Engineer: What is the target, and where is its site?

Analyst: It is a bacterial DUF302 domain-containing protein. The site spans strands and a loop near its N-terminus, plus two helical stretches. All structures and binding effects here are computed, not measured.

Engineer: The target sequence is: MSYYFAKTLNVPFDQAVEITIAALKQRGFGVLTRIDVKSTLKEKLDVEFRPYVILGACNPRMAHQALQAEDKIGTMLPCNVIVQELDGKSEVAAVDPVASMQAIDNDTLTAIAMKVRDELKATIQSL

The starting binder, a nanobody, is: EVQLVESGGGLVQAGGSLRLSCAASGFSVSSYPMDWYRQAPGKQRVVVASIVIAGLTAYSNSVKGRFTISRDNAKNTVYLQMNSLKPEDTAVYYCAADYSEIYEREPNYYWGQGTQVTVSS

The predicted pose of the binder on its target:
């Protein structure tokens, strides 16, 4: 049982980030937030970390439906997609929102989460 | 049977251009990520260009801006347009199809036989 979908790309980290953003856009997801973990840890803790970004991906139509179904669902939005450098290769991983939202007892939200899961999985499969 | 057959290699002077072709059979080039790798004498095989299933492209830093990967789905062929060639581009170039599954960490590639590119000064 997994909380993510992942694929390793044989491309440099910066281009893996570019490809990921473009692939998300092709499926209707805009990237609303970006956290550069390497630079943040260097700034805050003076520690070296591998290239690692967290992208907050949002499909506005699906997000609007989720917000109508569950008023506190914004605590789980946007859906995170990460890109990181591991063993000299670039890894892309997207959250499985069905797994991340399983504590929420809301059948309408579950149906929306399944649609988002399928689109995020398809995004990863398209890489 | 999956087959990849590269062609278009040869001898070219520095600053010149070549277009490599990779004819695929046994699968559709639009259904799997496709890569070009190269192996210089005494060196390990390294990726230089990739096109993912979605059609987005990426390149190693050494070739970015000079090489272009593309595919023609009707001909089931992947191309590498190589411009502004340098002697350090001299290598055997391999086409590869990436059959790796989602979650797989180990590569599962099919390879062509390779085509030699030699760039003279």
């Amino acid at each position: 049982m997994s909380y993510y979908f992942a694929k390793t790309l044989n491309v440099p980290f910066d281009q893996a980030v570019e490809i990921t953003i473009a692939a998300l856009k092709q499926r209707g997801f805009g990237v609303l937030t970006r956290i550069d973990v390497k630079s943040t840890l260097k700034e805050k803790l003076d520690v070296e970390f591998r290239p690692y970004v967290i992208l907050g991906a949002c499909n506005p139509r699906m997000a609007h439906q989720a917000l109508q179904a569950e008023d506190k669902i914004g605590t789980m939005l946007p859906c995170n997609v990460i890109v990181q450098e591991l063993d000299g290769k670039s890894e892309v991983a997207a959250v499985d929102p069905v797994a991340s939202m399983q504590a929420i007892d809301n059948d309408t939200l579950t149906a929306i989460a399944m649609k988002v899961r399928d689109e995020l999985k398809a995004t990863i499969q398209s890489l | 049977e999956v087959q990849l057959v590269e062609s278009g290699g040869g001898l070219v002077q520095a600053g010149g251009s070549l277009r490599l072709s990779c004819a695929a059979s046994g699968f559709s080039v639009s259904s799997y990520p496709m890569d070009w790798y190269r192996q210089a004498p005494g060196k390990q095989r390294v990726v230089v260009a990739s096109i993912v299933i979605a059609g987005l492209t990426a390149y190693s830093n050494s070739v970015k801006g000079r090489f272009t990967i593309s595919r023609d789905n009707a001909k089931n062929t992947v191309y590498l347009q190589m411009n502004s060639l340098k002697p350090e581009d001299t290598a055997v170039y391999y086409c590869a199809a990436d059959y790796s599954e989602i979650y797989e960490r180990e590569p599962n590639y099919y390879w062509g036989q390779g085509t030699q590119v030699t760039v003279s000064s």

Numbering is sequential along each chain, not an antibody scheme. Each trial modifies the incumbent, the best design so far.

Rate S to T at position 28, R to T at 105 and P to L at 107. S28 has no steady contact; R105 grazes target T8, L86 and E91, and P107 grazes target K89.

Analyst: Neutral, by prediction, so the starting design stays. Binder L107 rests against target T8, N10 and K89, while the new threonines make little contact. The added packing brings no net gain in this combination.

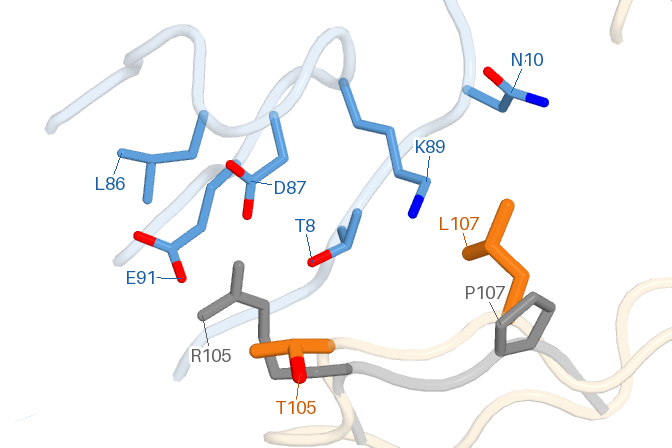
P to L at 107 and R to T at 105, old side chains gray and new orange, with target residues including T8, N10 and K89 in blue. Only one of the repeated predictions is pictured each time, with dashes for its possible hydrogen bonds; a bond that most other predictions lack is treated as absent in the text.

Engineer: Should I to M at position 102 be avoided? This CDR3 isoleucine lies against target F5 and I124.

Analyst: No, it boosts predicted binding and is kept. Methionine holds both contacts and adds target Q125, while binder Y103 now packs against target A6. A longer, flexible side chain probably fits this hydrophobic patch better.

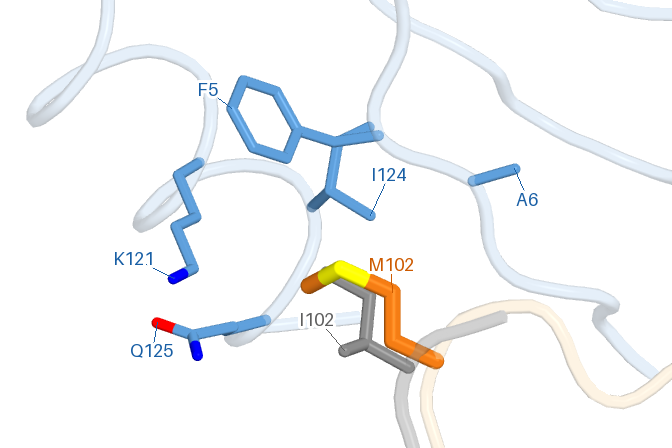
I to M at 102, with target F5, I124 and Q125.

Engineer: Do L to P at position 56 and P to L at 107 make the binder stick better? L56, in CDR2, covers target helix residues I19, A22 and A23; P107 brushes target K89.

Analyst: Yes, modelled binding improves, and both carry forward. P56 gives up target A23, but binder A54 gains a backbone hydrogen bond to target Q26. L107 meets target T8, N10 and K89, while binder Y109 loses its bond to N10. Either change could be responsible.

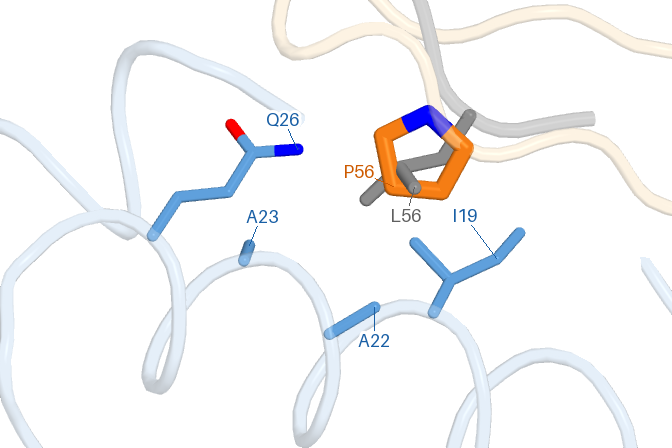
L to P at 56, with target I19, A22, A23 and Q26.

Engineer: Is R to Y at position 105 harmful or helpful? The arginine skims target T8 and K89.

Analyst: Harmful, the predictions say, so the incumbent stands. Tyrosine only grazes target D87. Losing a positive charge near acidic target residues may be the cost.

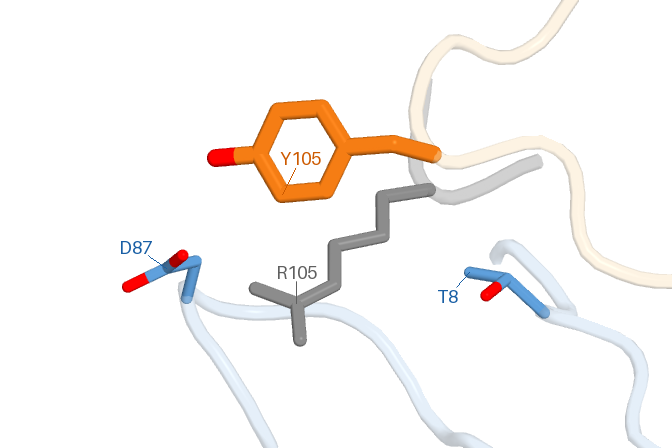
R to Y at 105, with target T8 and D87.

Engineer: Rate V to T at position 52 with L to F at 107. V52 touches target I19 and L127; L107 touches target T8, N10 and K89.

Analyst: Harmful, as computed, and neither is kept. F107 adds target L9, but T52 loses target I19. A hydroxyl may suit that hydrophobic spot poorly, though the larger ring could also be at fault.

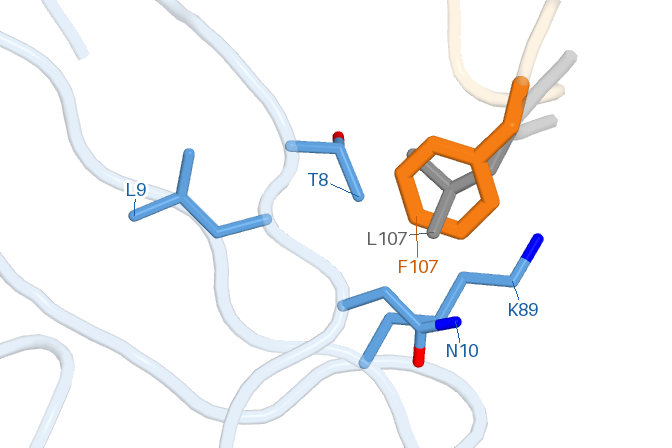
L to F at 107, with target T8, L9, N10 and K89.

Engineer: Should P to W at position 56 with Y to S at 59 be avoided? P56 sits on target I19 and A22; the backbone of Y59 hydrogen-bonds to target Q15.

Analyst: No, expected binding rises, making this the incumbent. W56 extends to target A23 and Q26, and S59 retains the backbone bond. Binder S50 gains a bond to target N10 and binder R105 a salt bridge to target E91, though bonds from binder I53 and A54 are lost. Broader helix coverage plausibly helps, but neither change is isolated.

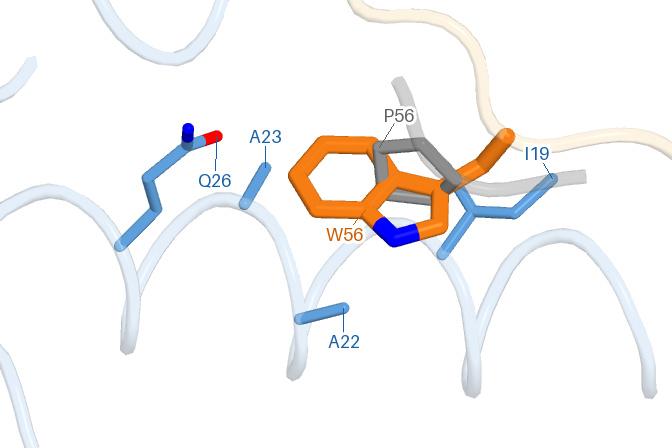
P to W at 56, with target I19, A22, A23 and Q26.

Engineer: Does binding improve with S to M at position 50, V to L at 52 and R to H at 105? S50 bonds to the backbone of target N10, V52 touches target L127, and R105 meets target L86 and E91.

Analyst: No, predicted binding is far worse, and the changes are dropped. The binder has no reliable placement, so new contacts are unknown. Crowding in CDR2 or lost polar bonds could explain it.

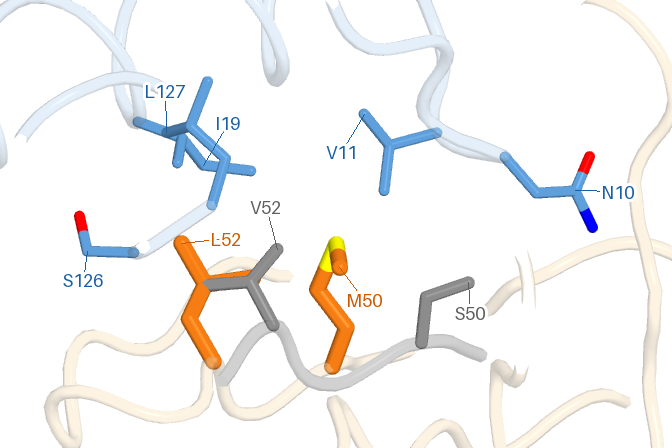
V to L at 52 and S to M at 50, with target N10, I19 and L127.

Engineer: Is D to K at position 35 with Y to L at 103 harmful or helpful? D35 brushes target N10. Y103 lies on target Y4 and F5 and bonds to the target's backbone at Y4 and A6.

Analyst: Very harmful, by prediction, so the incumbent stays. No dependable binding arrangement emerges. Leucine lacks the ring and hydroxyl that probably anchor CDR3 to this strand, but the charge reversal may matter too.

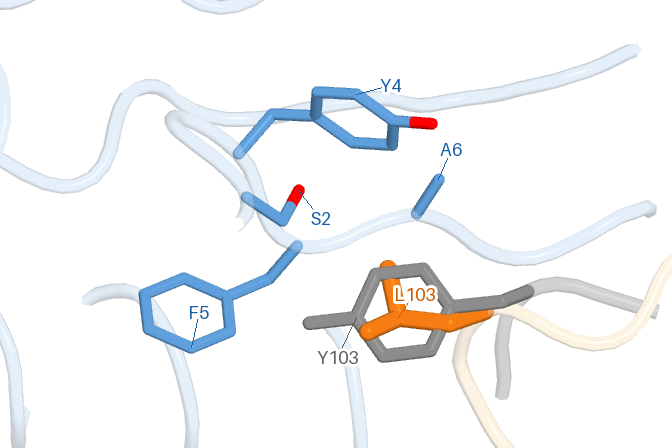
Y to L at 103, with target Y4, F5 and A6.

Engineer: Rate A to H at position 58 with R to Q at 105. A58 nestles against target V11 and Q15; R105 touches target L86 and pairs with target E91.

Analyst: Strongly harmful, as modelled, and both are discarded. The complex is too uncertain to show contacts. Histidine may be too bulky there, and glutamine cannot form the salt bridge.

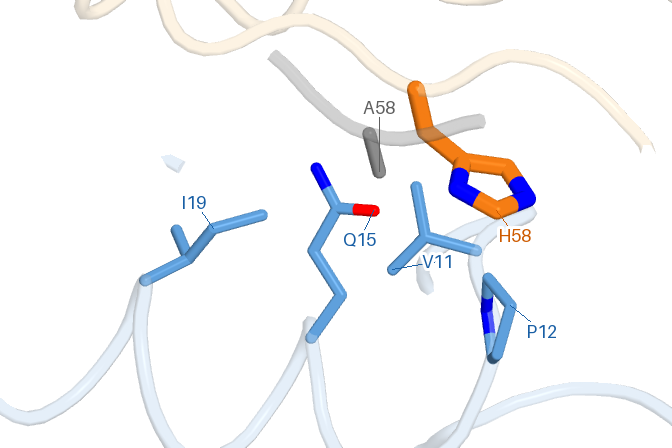
A to H at 58, with target V11, P12, Q15 and I19.

Engineer: Should P to Q at position 33, S to Y at 50 and E to Y at 104 be avoided? P33 skims target K7 and L127, S50 bonds to target N10, and E104 grazes target T8.

Analyst: Yes, together they sharply lower predicted binding, and none is kept. The binder's position is unresolved. Tyrosine might overfill the serine's space, but any of the three could contribute.

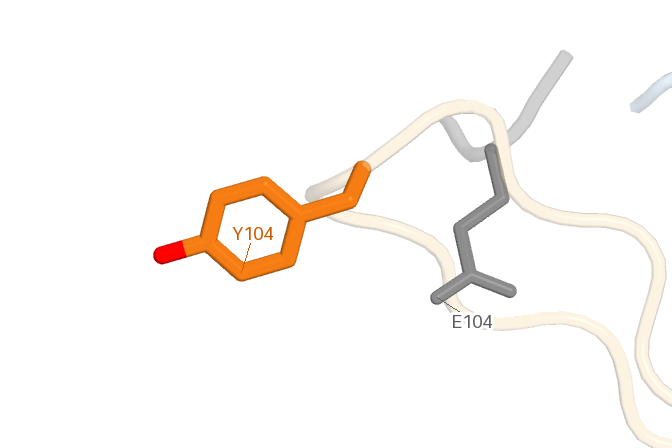
E to Y at 104, overlaid on the incumbent's pose, with no target residue close enough to draw.

Engineer: Does E to K at position 104 alone make it stick better? Again, the glutamate only grazes target T8.

Analyst: No, computed binding is much worse, with no trustworthy placement, so glutamate stays. Its slight contact doesn't explain this. The charge reversal might disturb the shape of CDR3.

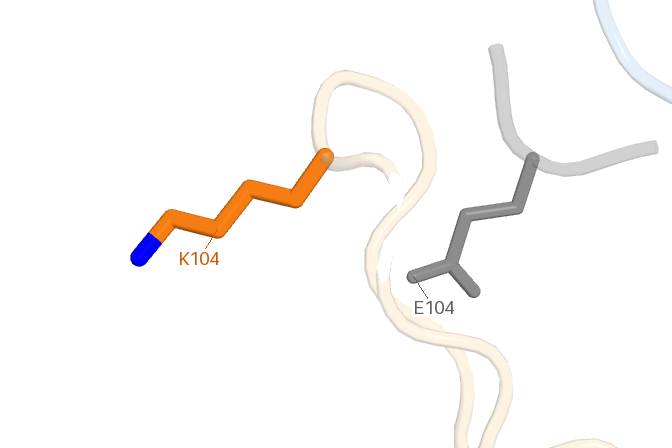
E to K at 104, overlaid on the incumbent's pose, with no target residue within drawing range.

Engineer: Is Y to K at position 99 harmful or helpful? This CDR3 tyrosine has no lasting target contact.

Analyst: Neither, the predictions suggest, and the incumbent remains. Binder V52 regains target I19, but the lysine makes no steady contact either, which probably explains the tolerance.

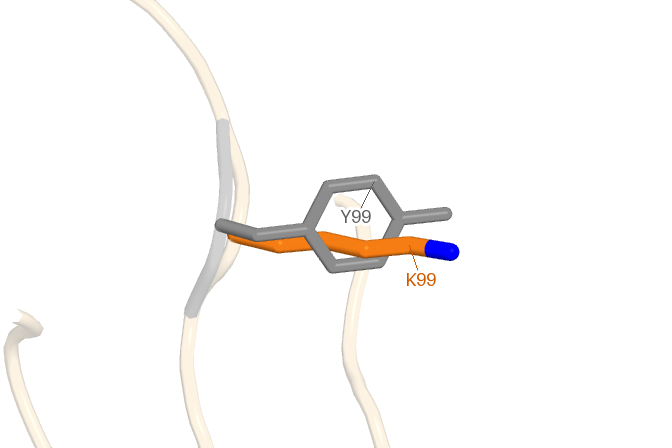
Y to K at 99, with no target residue near enough to draw.

Engineer: Rate A to V at position 54, S to D at 59 and Y to L at 109. A54 touches target S126 and shares a backbone bond with it, S59's backbone bonds to target Q15, and Y109 bonds to target N10.

Analyst: Beneficial, by prediction, and all three carry forward. V54 keeps alanine's contacts, and D59 adds a side-chain bond to target Q15. L109 loses target N10, but binder D35 now bonds to it. Binder I53 regains its backbone bond to target S126, while the salt bridge to target E91 and packing on target T8 disappear. The new hydrogen bonds may outweigh the losses, though no single change can take credit.

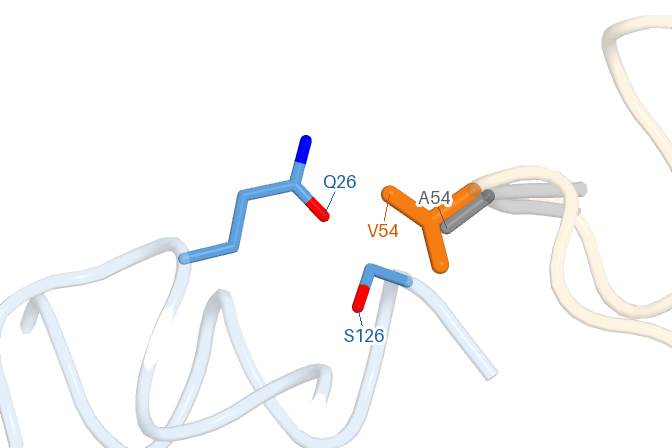
A to V at 54, with target Q26 and S126.

Engineer: Should D to Y at position 59 with M to I at 102 be avoided? D59 bonds to target Q15 through backbone and side chain; M102 touches target F5, I124 and Q125.

Analyst: Yes, expected binding drops, so neither is adopted. Y59 keeps only the backbone bond, and I102 loses target Q125. That fits methionine's earlier advantage, although both losses may count.

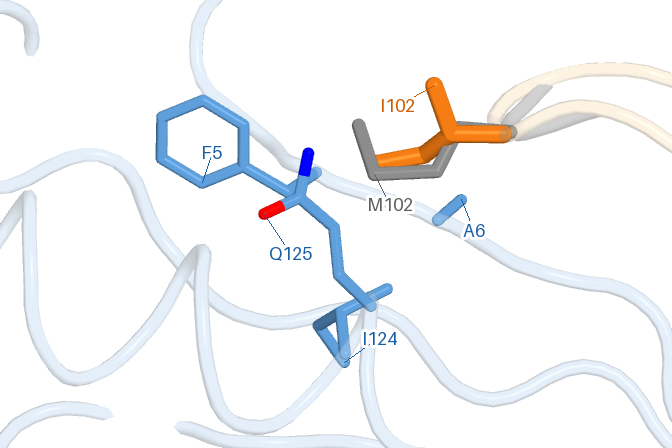
M to I at 102, with target F5, I124 and Q125.

Engineer: Do A to M at position 58 and R to N at 105 strengthen binding? A58 sits against target V11 and Q15; R105 now forms a salt bridge with target D87.

Analyst: No, modelled binding is far worse, with no convincing complex, and the incumbent holds. Once more, added bulk at 58 accompanies lost charge at 105, so these possible causes cannot be separated.

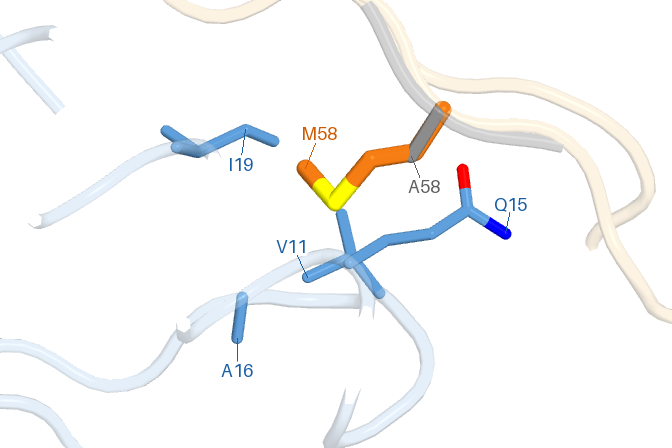
A to M at 58, overlaid on the incumbent's pose, with target V11, Q15, A16 and I19.

Engineer: Which design is best overall?

Analyst: The one carrying V54, W56, D59, M102, L107 and L109, predicted to bind far better than the start: EVQLVESGGGLVQAGGSLRLSCAASGFSVSSYPMDWYRQAPGKQRVVVASIVIVGWTADSNSVKGRFTISRDNAKNTVYLQMNSLKPEDTAVYYCAADYSEMYERELNLYWGQGTQVTVSS

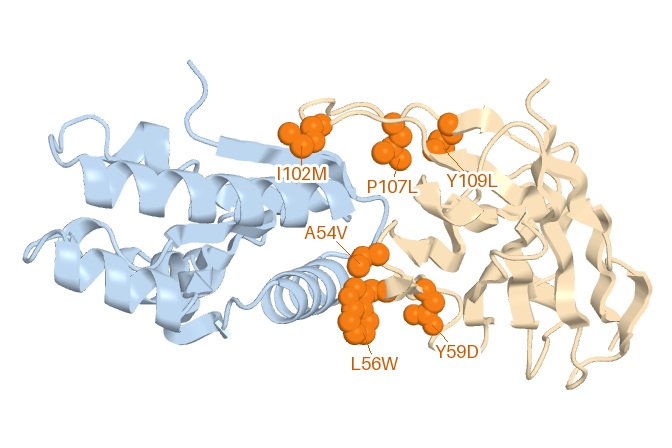
The final complex, target pale blue and binder pale orange, with side chains that differ from the start as orange spheres.

Engineer: What does this target want from a binder?

Analyst: The predictions favor hydrophobic packing flanked by hydrogen bonds. In CDR3, that means flexible M102 against target F5, I124 and Q125, aromatic Y103 along the target strand, and L107 against target N10 and K89. They also favor keeping acidic E104, and positive R105 near target D87 or E91.

In CDR2, they favor nonpolar V52 against target I19 and L127, broad W56 on the target helix, small A58 against target V11, and an acceptor such as D59 for target Q15. Binder I53 and V54 supply backbone bonds to target S126, while binder D35, Y37 and S50 bond to target N10.

They disfavor lysine at binder position 104 and tyrosine at 105. Bulk at 50 or 58 and losing binder Y103 also look risky, though that evidence comes only from combined changes.